# Nanobody variants against a histidine kinase

We start with a nanobody of 118 residues that has no well-defined position on its target, a histidine kinase or possibly one domain of it. All the structures and binding effects here are computed, and none is measured.

The target: MKLPIIRQFYQTQTAENLEKTLEVLEAFSEFRGTTEEDLNVAGELITNICGALEVHQNVKNGQPERDALNAFAQKVLGSIDR

The starting binder: QVQLVESGGGLVQAGGSLRLSCAASGFRLIGLVAAWFRRAPGKEREFVAAINVGSGSTFYTDSVKGRFTISRDHAKNTVSLQMNSLRPEDTAVYYCATRSLITWEDYWGQGTRVTVSA

Residues are numbered sequentially along each chain, without an antibody numbering scheme.

1. For T98Y, in CDR3, the predicted change in binding is a decrease from the start. A small side chain becomes a large aromatic one, but neither version docks reliably, so contacts cannot tell us why.

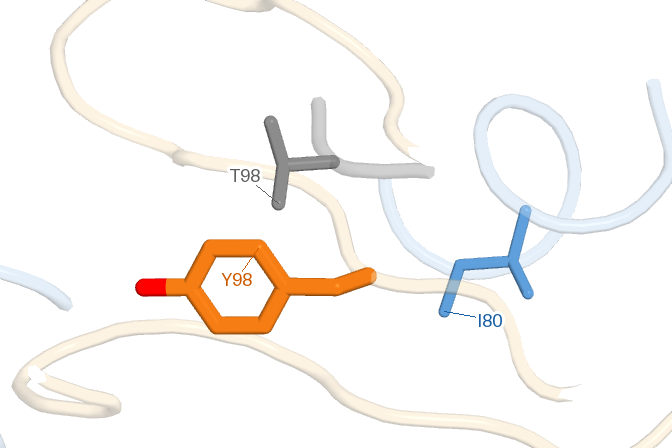
T98Y near target I80, with the old side chain gray, the new one orange and target residues blue. Dashes in these pictures mark polar contacts in a single prediction; some don't hold up in repeat predictions, and the text doesn't count them.

2. With A34W in CDR1, we expect a poorer binder than the start. Tryptophan may be too bulky here, though the binder's placement remains uncertain.

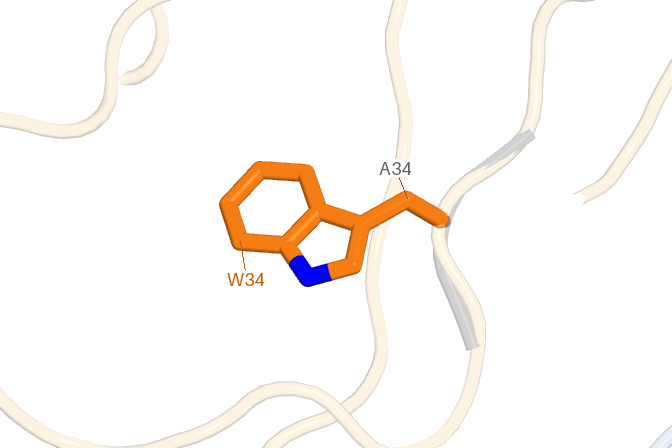
A34W, with the old binder laid onto the new pose and no target residue nearby.

3. Should the binder carry A35P/R99N, in CDR1 and CDR3, its predicted affinity falls. Proline restricts the backbone and asparagine removes a charge; either could matter.

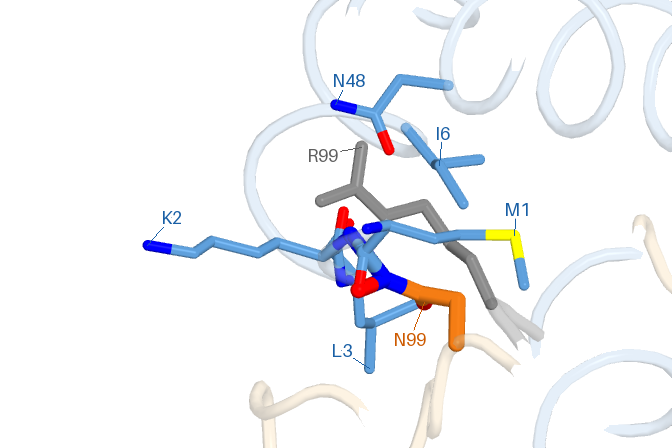
R99N near target M1, K2, L3, I6 and N48, with the old binder overlaid on the new pose.

4. For I30L/R99D, in the same loops, computed binding decreases. One mutation reshapes a hydrophobic side chain and the other reverses a charge, but there is still no dependable interface to inspect.

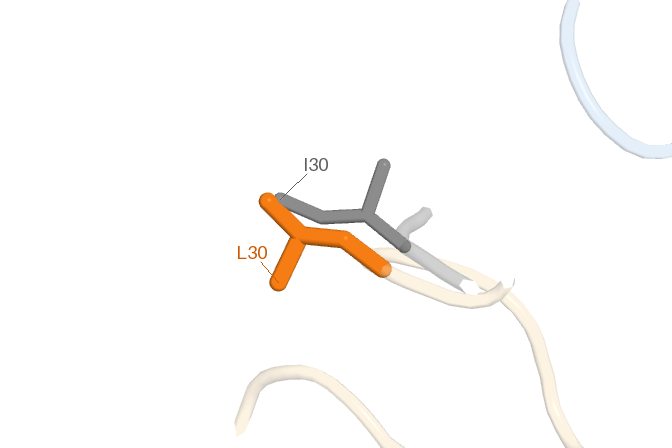
I30L, with the old binder overlaid on the new pose and no target residue in range.

5. G54N/L101N, in CDR2 and CDR3, is predicted to make a poorer binder. It gives up both a flexible glycine and a hydrophobic leucine, and the complex stays unsettled.

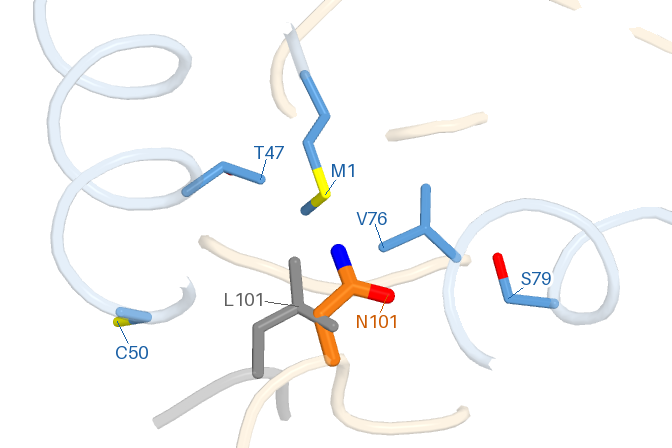
L101N with target M1, T47, C50, V76 and S79.

6. If the binder carries A34S/L101Q, in CDR1 and CDR3, its affinity is expected to drop. Again L101 turns polar, but with a second mutation and no reliable pose, we cannot assign blame.

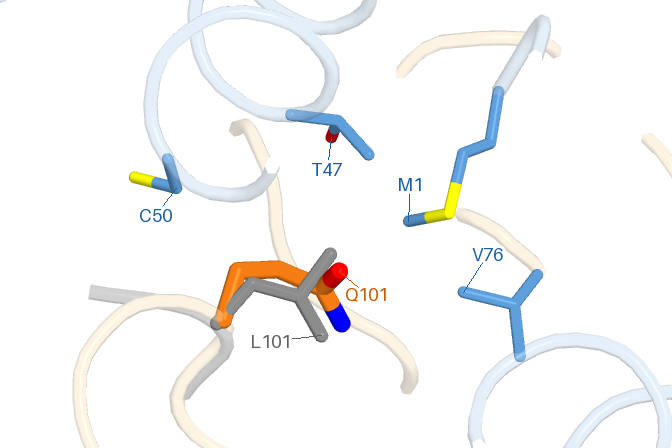
L101Q with target M1, T47, C50 and V76.

7. For R99N alone, the modelled effect is weaker binding. This suggests that arginine's length or charge is useful in CDR3, although no trustworthy contacts show how.

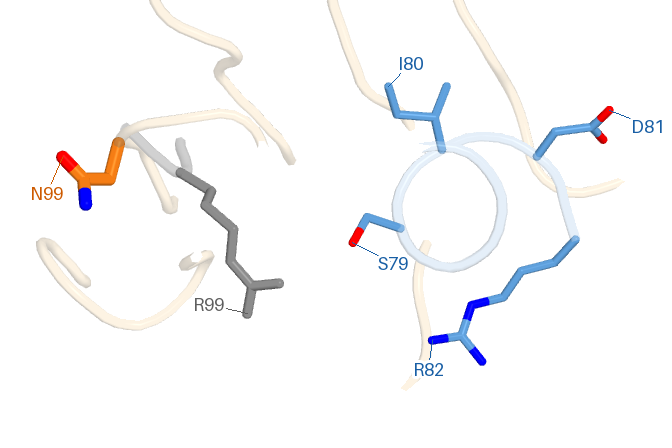
R99N with target S79, I80, D81 and R82.

8. With L32A in CDR1, we predict a far better binder, and this becomes the best design so far. The nanobody now takes a definite position, yet A32 makes no consistent contact with the target. The effect is presumably indirect: leucine may have crowded the binding loops, and the smaller alanine may let them settle.

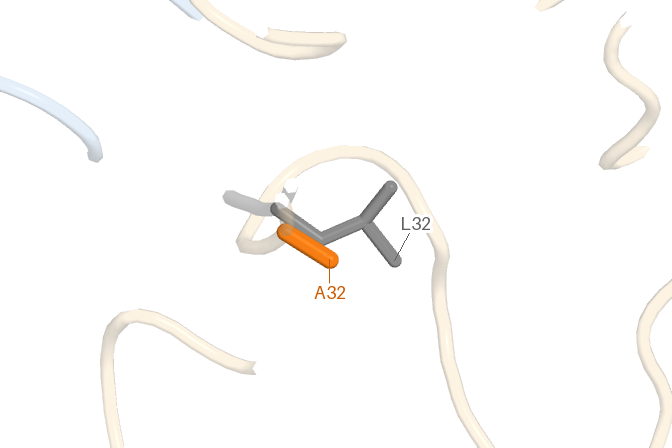
L32A, with no target residue close enough to draw.

9. Should we add S55K/W104L to that design, predicted affinity falls sharply. In CDR2, S55 grazes target M1, G43, E44 and T47. In CDR3, W104 hydrogen-bonds to target E54 and rests against it, F72 and K75. The mutant loses its defined pose, plausibly because leucine cannot replace that broad ring, though the lysine may also contribute.

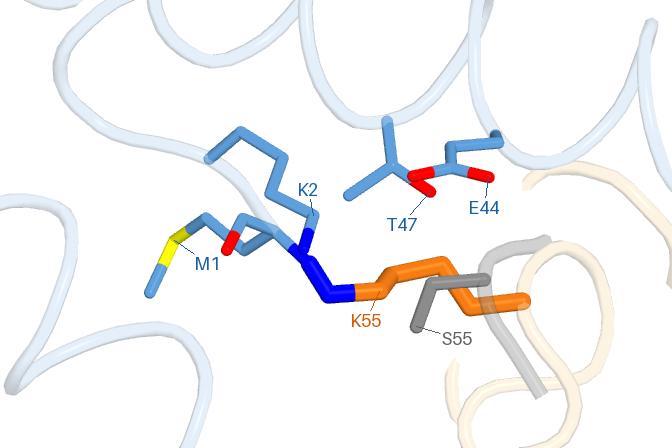
S55K with target M1, K2, E44 and T47.

10. For G54L, in CDR2, the computed change is a large decrease in binding. G54 makes a backbone-to-backbone hydrogen bond with target E44, and with leucine the docking becomes uncertain. So close an approach probably depends on glycine's small size or its unusual backbone freedom.

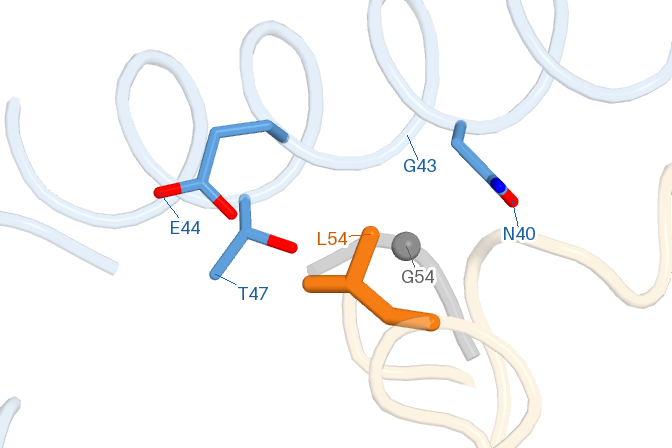
G54L with target N40, G43, E44 and T47.

11. N52L/S55D, both in CDR2, gives a better predicted binder, and we carry both forward. Position 52 trades a hydrogen bond to target T47 for hydrophobic contact with target V76. Where serine only brushed the surface, D55 lies against target E44 and hydrogen-bonds to the backbone of target M1. Aspartate is a good acceptor for a backbone donor, but this mutant alone cannot divide the credit.

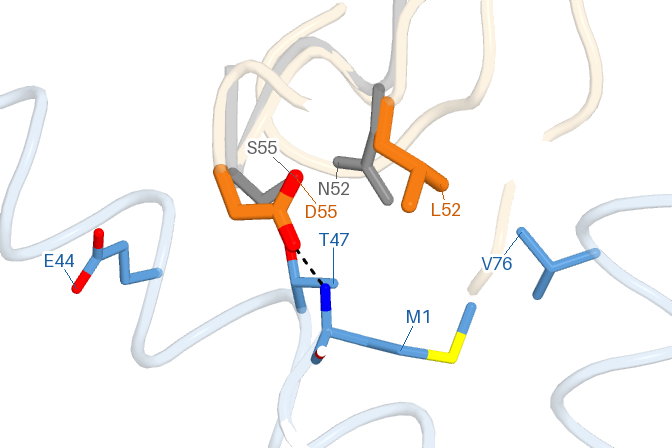
N52L/S55D with target M1, E44, T47 and V76.

12. If the binder carries G31P, in CDR1, its modelled affinity falls. Glycine skims target I46, and proline adds only a glancing contact with target C50. Meanwhile, binder R28 loses its hydrogen bond to the backbone of target S29, and binder I30 loses its packing there. The rigid proline seems to displace its neighbours.

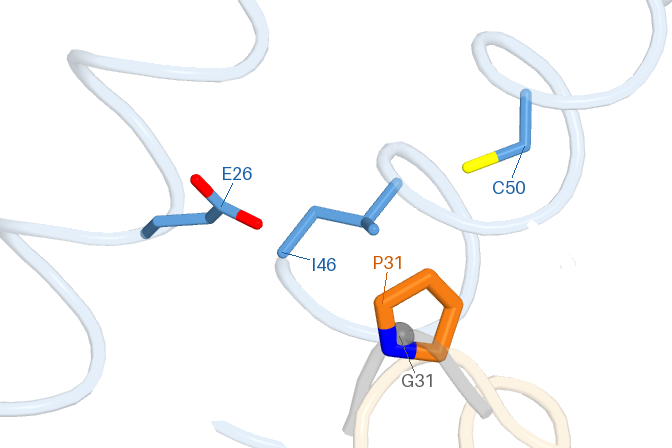
G31P with target E26, I46 and C50.

13. For R28E/L101F, predicted binding decreases greatly. In CDR1, R28 hydrogen-bonds to target S29 and leans on target E30; glutamate instead puts a negative charge beside that acidic residue. In CDR3, F101 keeps leucine's contacts with target C50 and V76 and adds T47, while binder R99 gains a hydrogen bond to the backbone of target K75. The charge reversal is the likelier cause, though it is not tested alone.

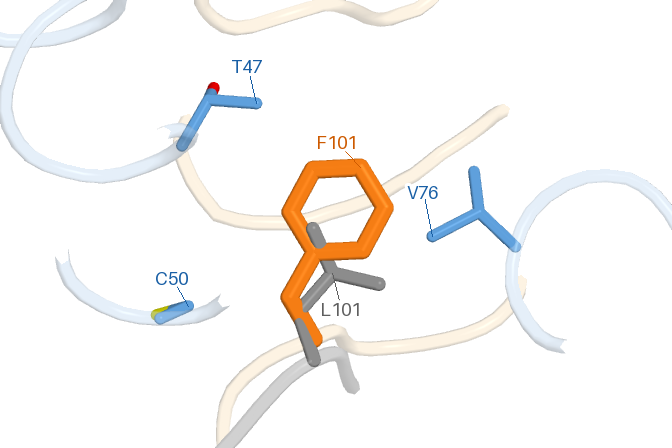
L101F with target T47, C50 and V76.

14. With D106R in CDR3, we expect a better binder, and it becomes the best design so far. Aspartate has no lasting target contact, and arginine only lightly reaches target S79, I80 and R82. Elsewhere, binder R28, F47 and I102 gain packing against target E26, D81 and C50, respectively. The benefit may therefore come from how the whole binder sits.

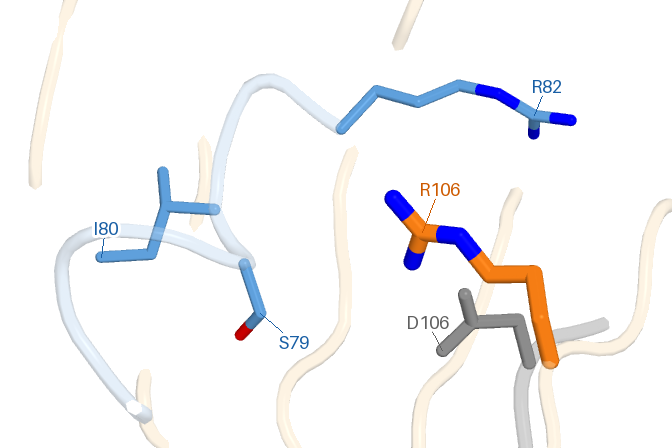
D106R with target S79, I80 and R82.

15. Should the binder carry L52P, its predicted affinity drops steeply. The contact with target V76 disappears, along with the hydrogen bonds from binder G54 and D55, suggesting that proline distorts CDR2. Binder I30 and V53 gain some packing, but binder D73 ends up near the similarly charged target E36.

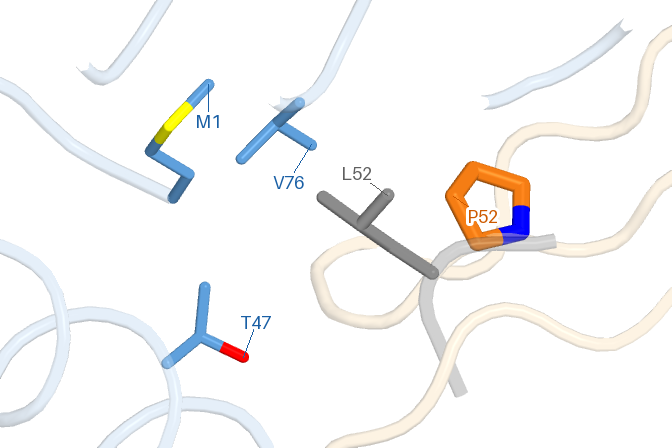
L52P with target M1, T47 and V76.

16. For G31I, computed binding is essentially unchanged, so glycine stays. Isoleucine turns a faint touch on target I46 into fuller packing, and binder V33 meets target I80. The contacts do not explain why this brings no gain.

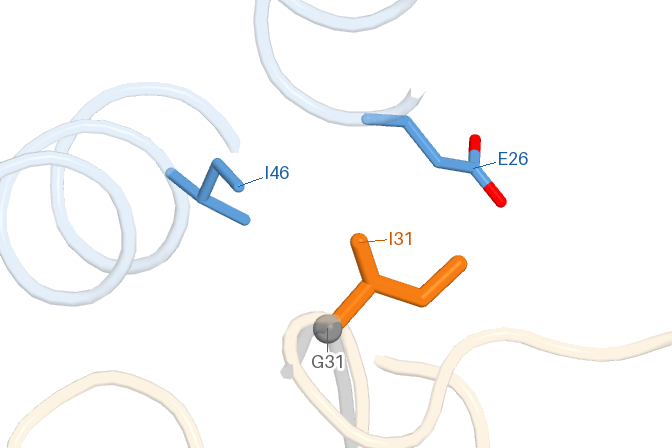
G31I with target E26 and I46.

17. L52N is predicted to bind on par with the best design so far, so leucine stays. The hydrogen bond to target T47 returns in place of contact with target V76, while binder R28 and I102 lose some packing. Since either residue serves here, S55D probably supplied most of the gain in mutant 11.

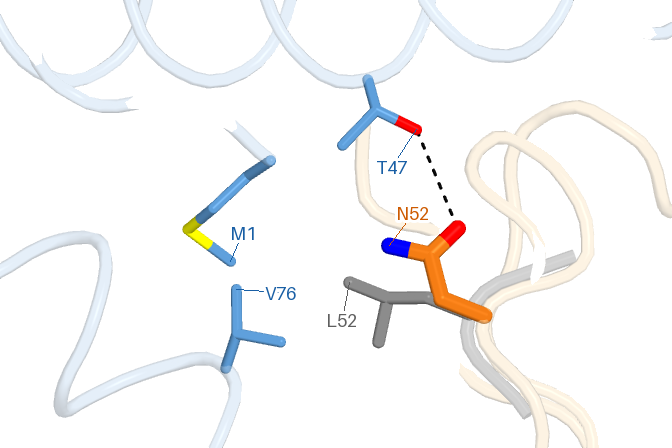
L52N with target M1, T47 and V76.

18. If the binder carries I30W/W104K, its expected affinity falls a long way. W30 keeps isoleucine's contacts and adds target L39 and A42, but binder R28 loses its hold on target E26 and S29, forming a salt bridge with target E30 instead. K104 gives up tryptophan's packing on target F72, K75 and V76 for a salt bridge with target E54, close to the positive K75. Either disturbance could outweigh the new contacts.

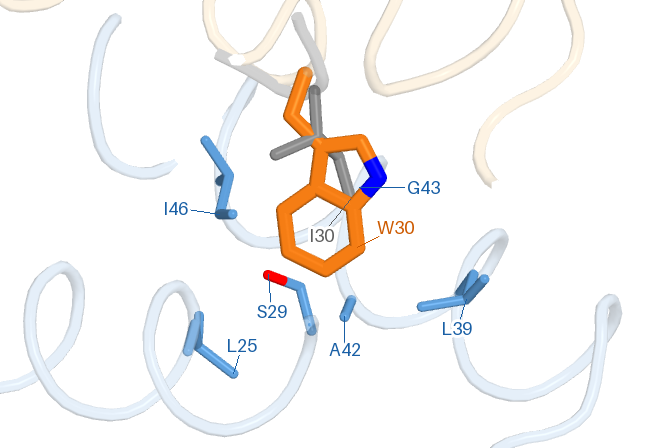
I30W with target L25, S29, L39, A42, G43 and I46.

19. For G54P/R106L, the prediction is a large decrease in binding. Proline rests on target G43, but the backbone hydrogen bond to target E44 is gone. L106 makes no stable target contact, and binder R28 and W104 lose packing on target E26 and F72, respectively. This fits a need for glycine at 54, although losing the arginine may also count.

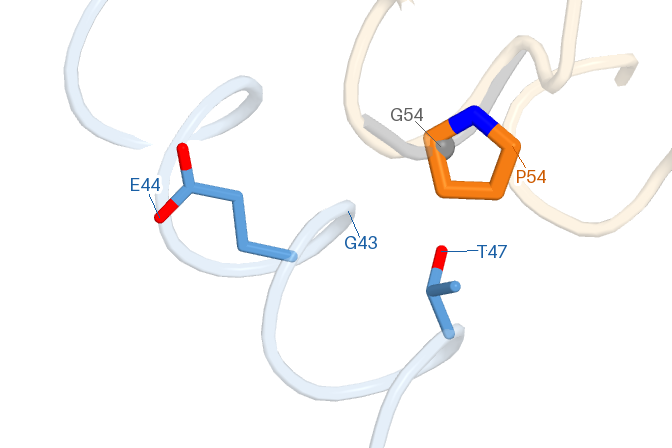
G54P with target G43, E44 and T47.

The best design overall is mutant 14, carrying L32A/N52L/S55D/D106R. It has a confidently modelled interface and is predicted to bind far better than the start.

Its sequence: QVQLVESGGGLVQAGGSLRLSCAASGFRLIGAVAAWFRRAPGKEREFVAAILVGDGSTFYTDSVKGRFTISRDHAKNTVSLQMNSLRPEDTAVYYCATRSLITWERYWGQGTRVTVSA

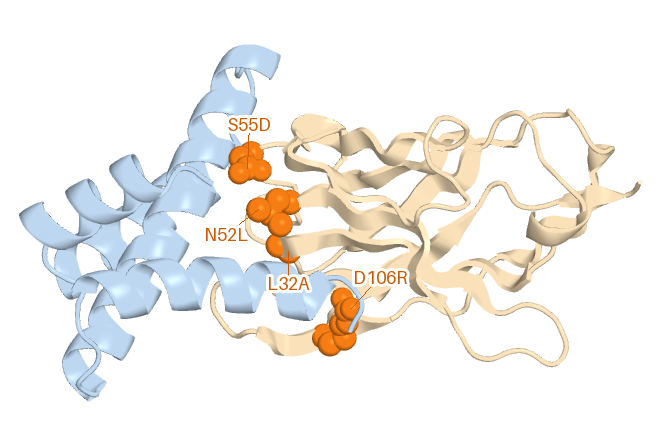
The final complex, with the target pale blue, the binder pale orange and side chains that differ from the start as orange spheres.

So what does this target want? The predictions favor hydrophobic side chains against its helices: binder I30 on target G43 and I46, binder L101 and I102 around target C50, and the broad ring of W104 on target F72, K75 and V76. Binder F37, F47 and F59 cover the target's C-terminal end, though they are never varied.

Around that packing, they favor well-placed polar groups: arginine at 28 beside target S29 and E30, glycine at 54 for the backbone bond to target E44, and aspartate at 55 for target M1. Binder R72 and H74, also untested, add hydrogen bonds to target N40. A small residue at 32 and arginines at 99 and 106 are preferred, while 52 accepts leucine or asparagine.

They argue against proline at 31 or 52 and against replacing G54. Less certainly, because those mutations come in pairs, they also disfavor an acid at 28, a polar residue at 101 and the loss of tryptophan at 104.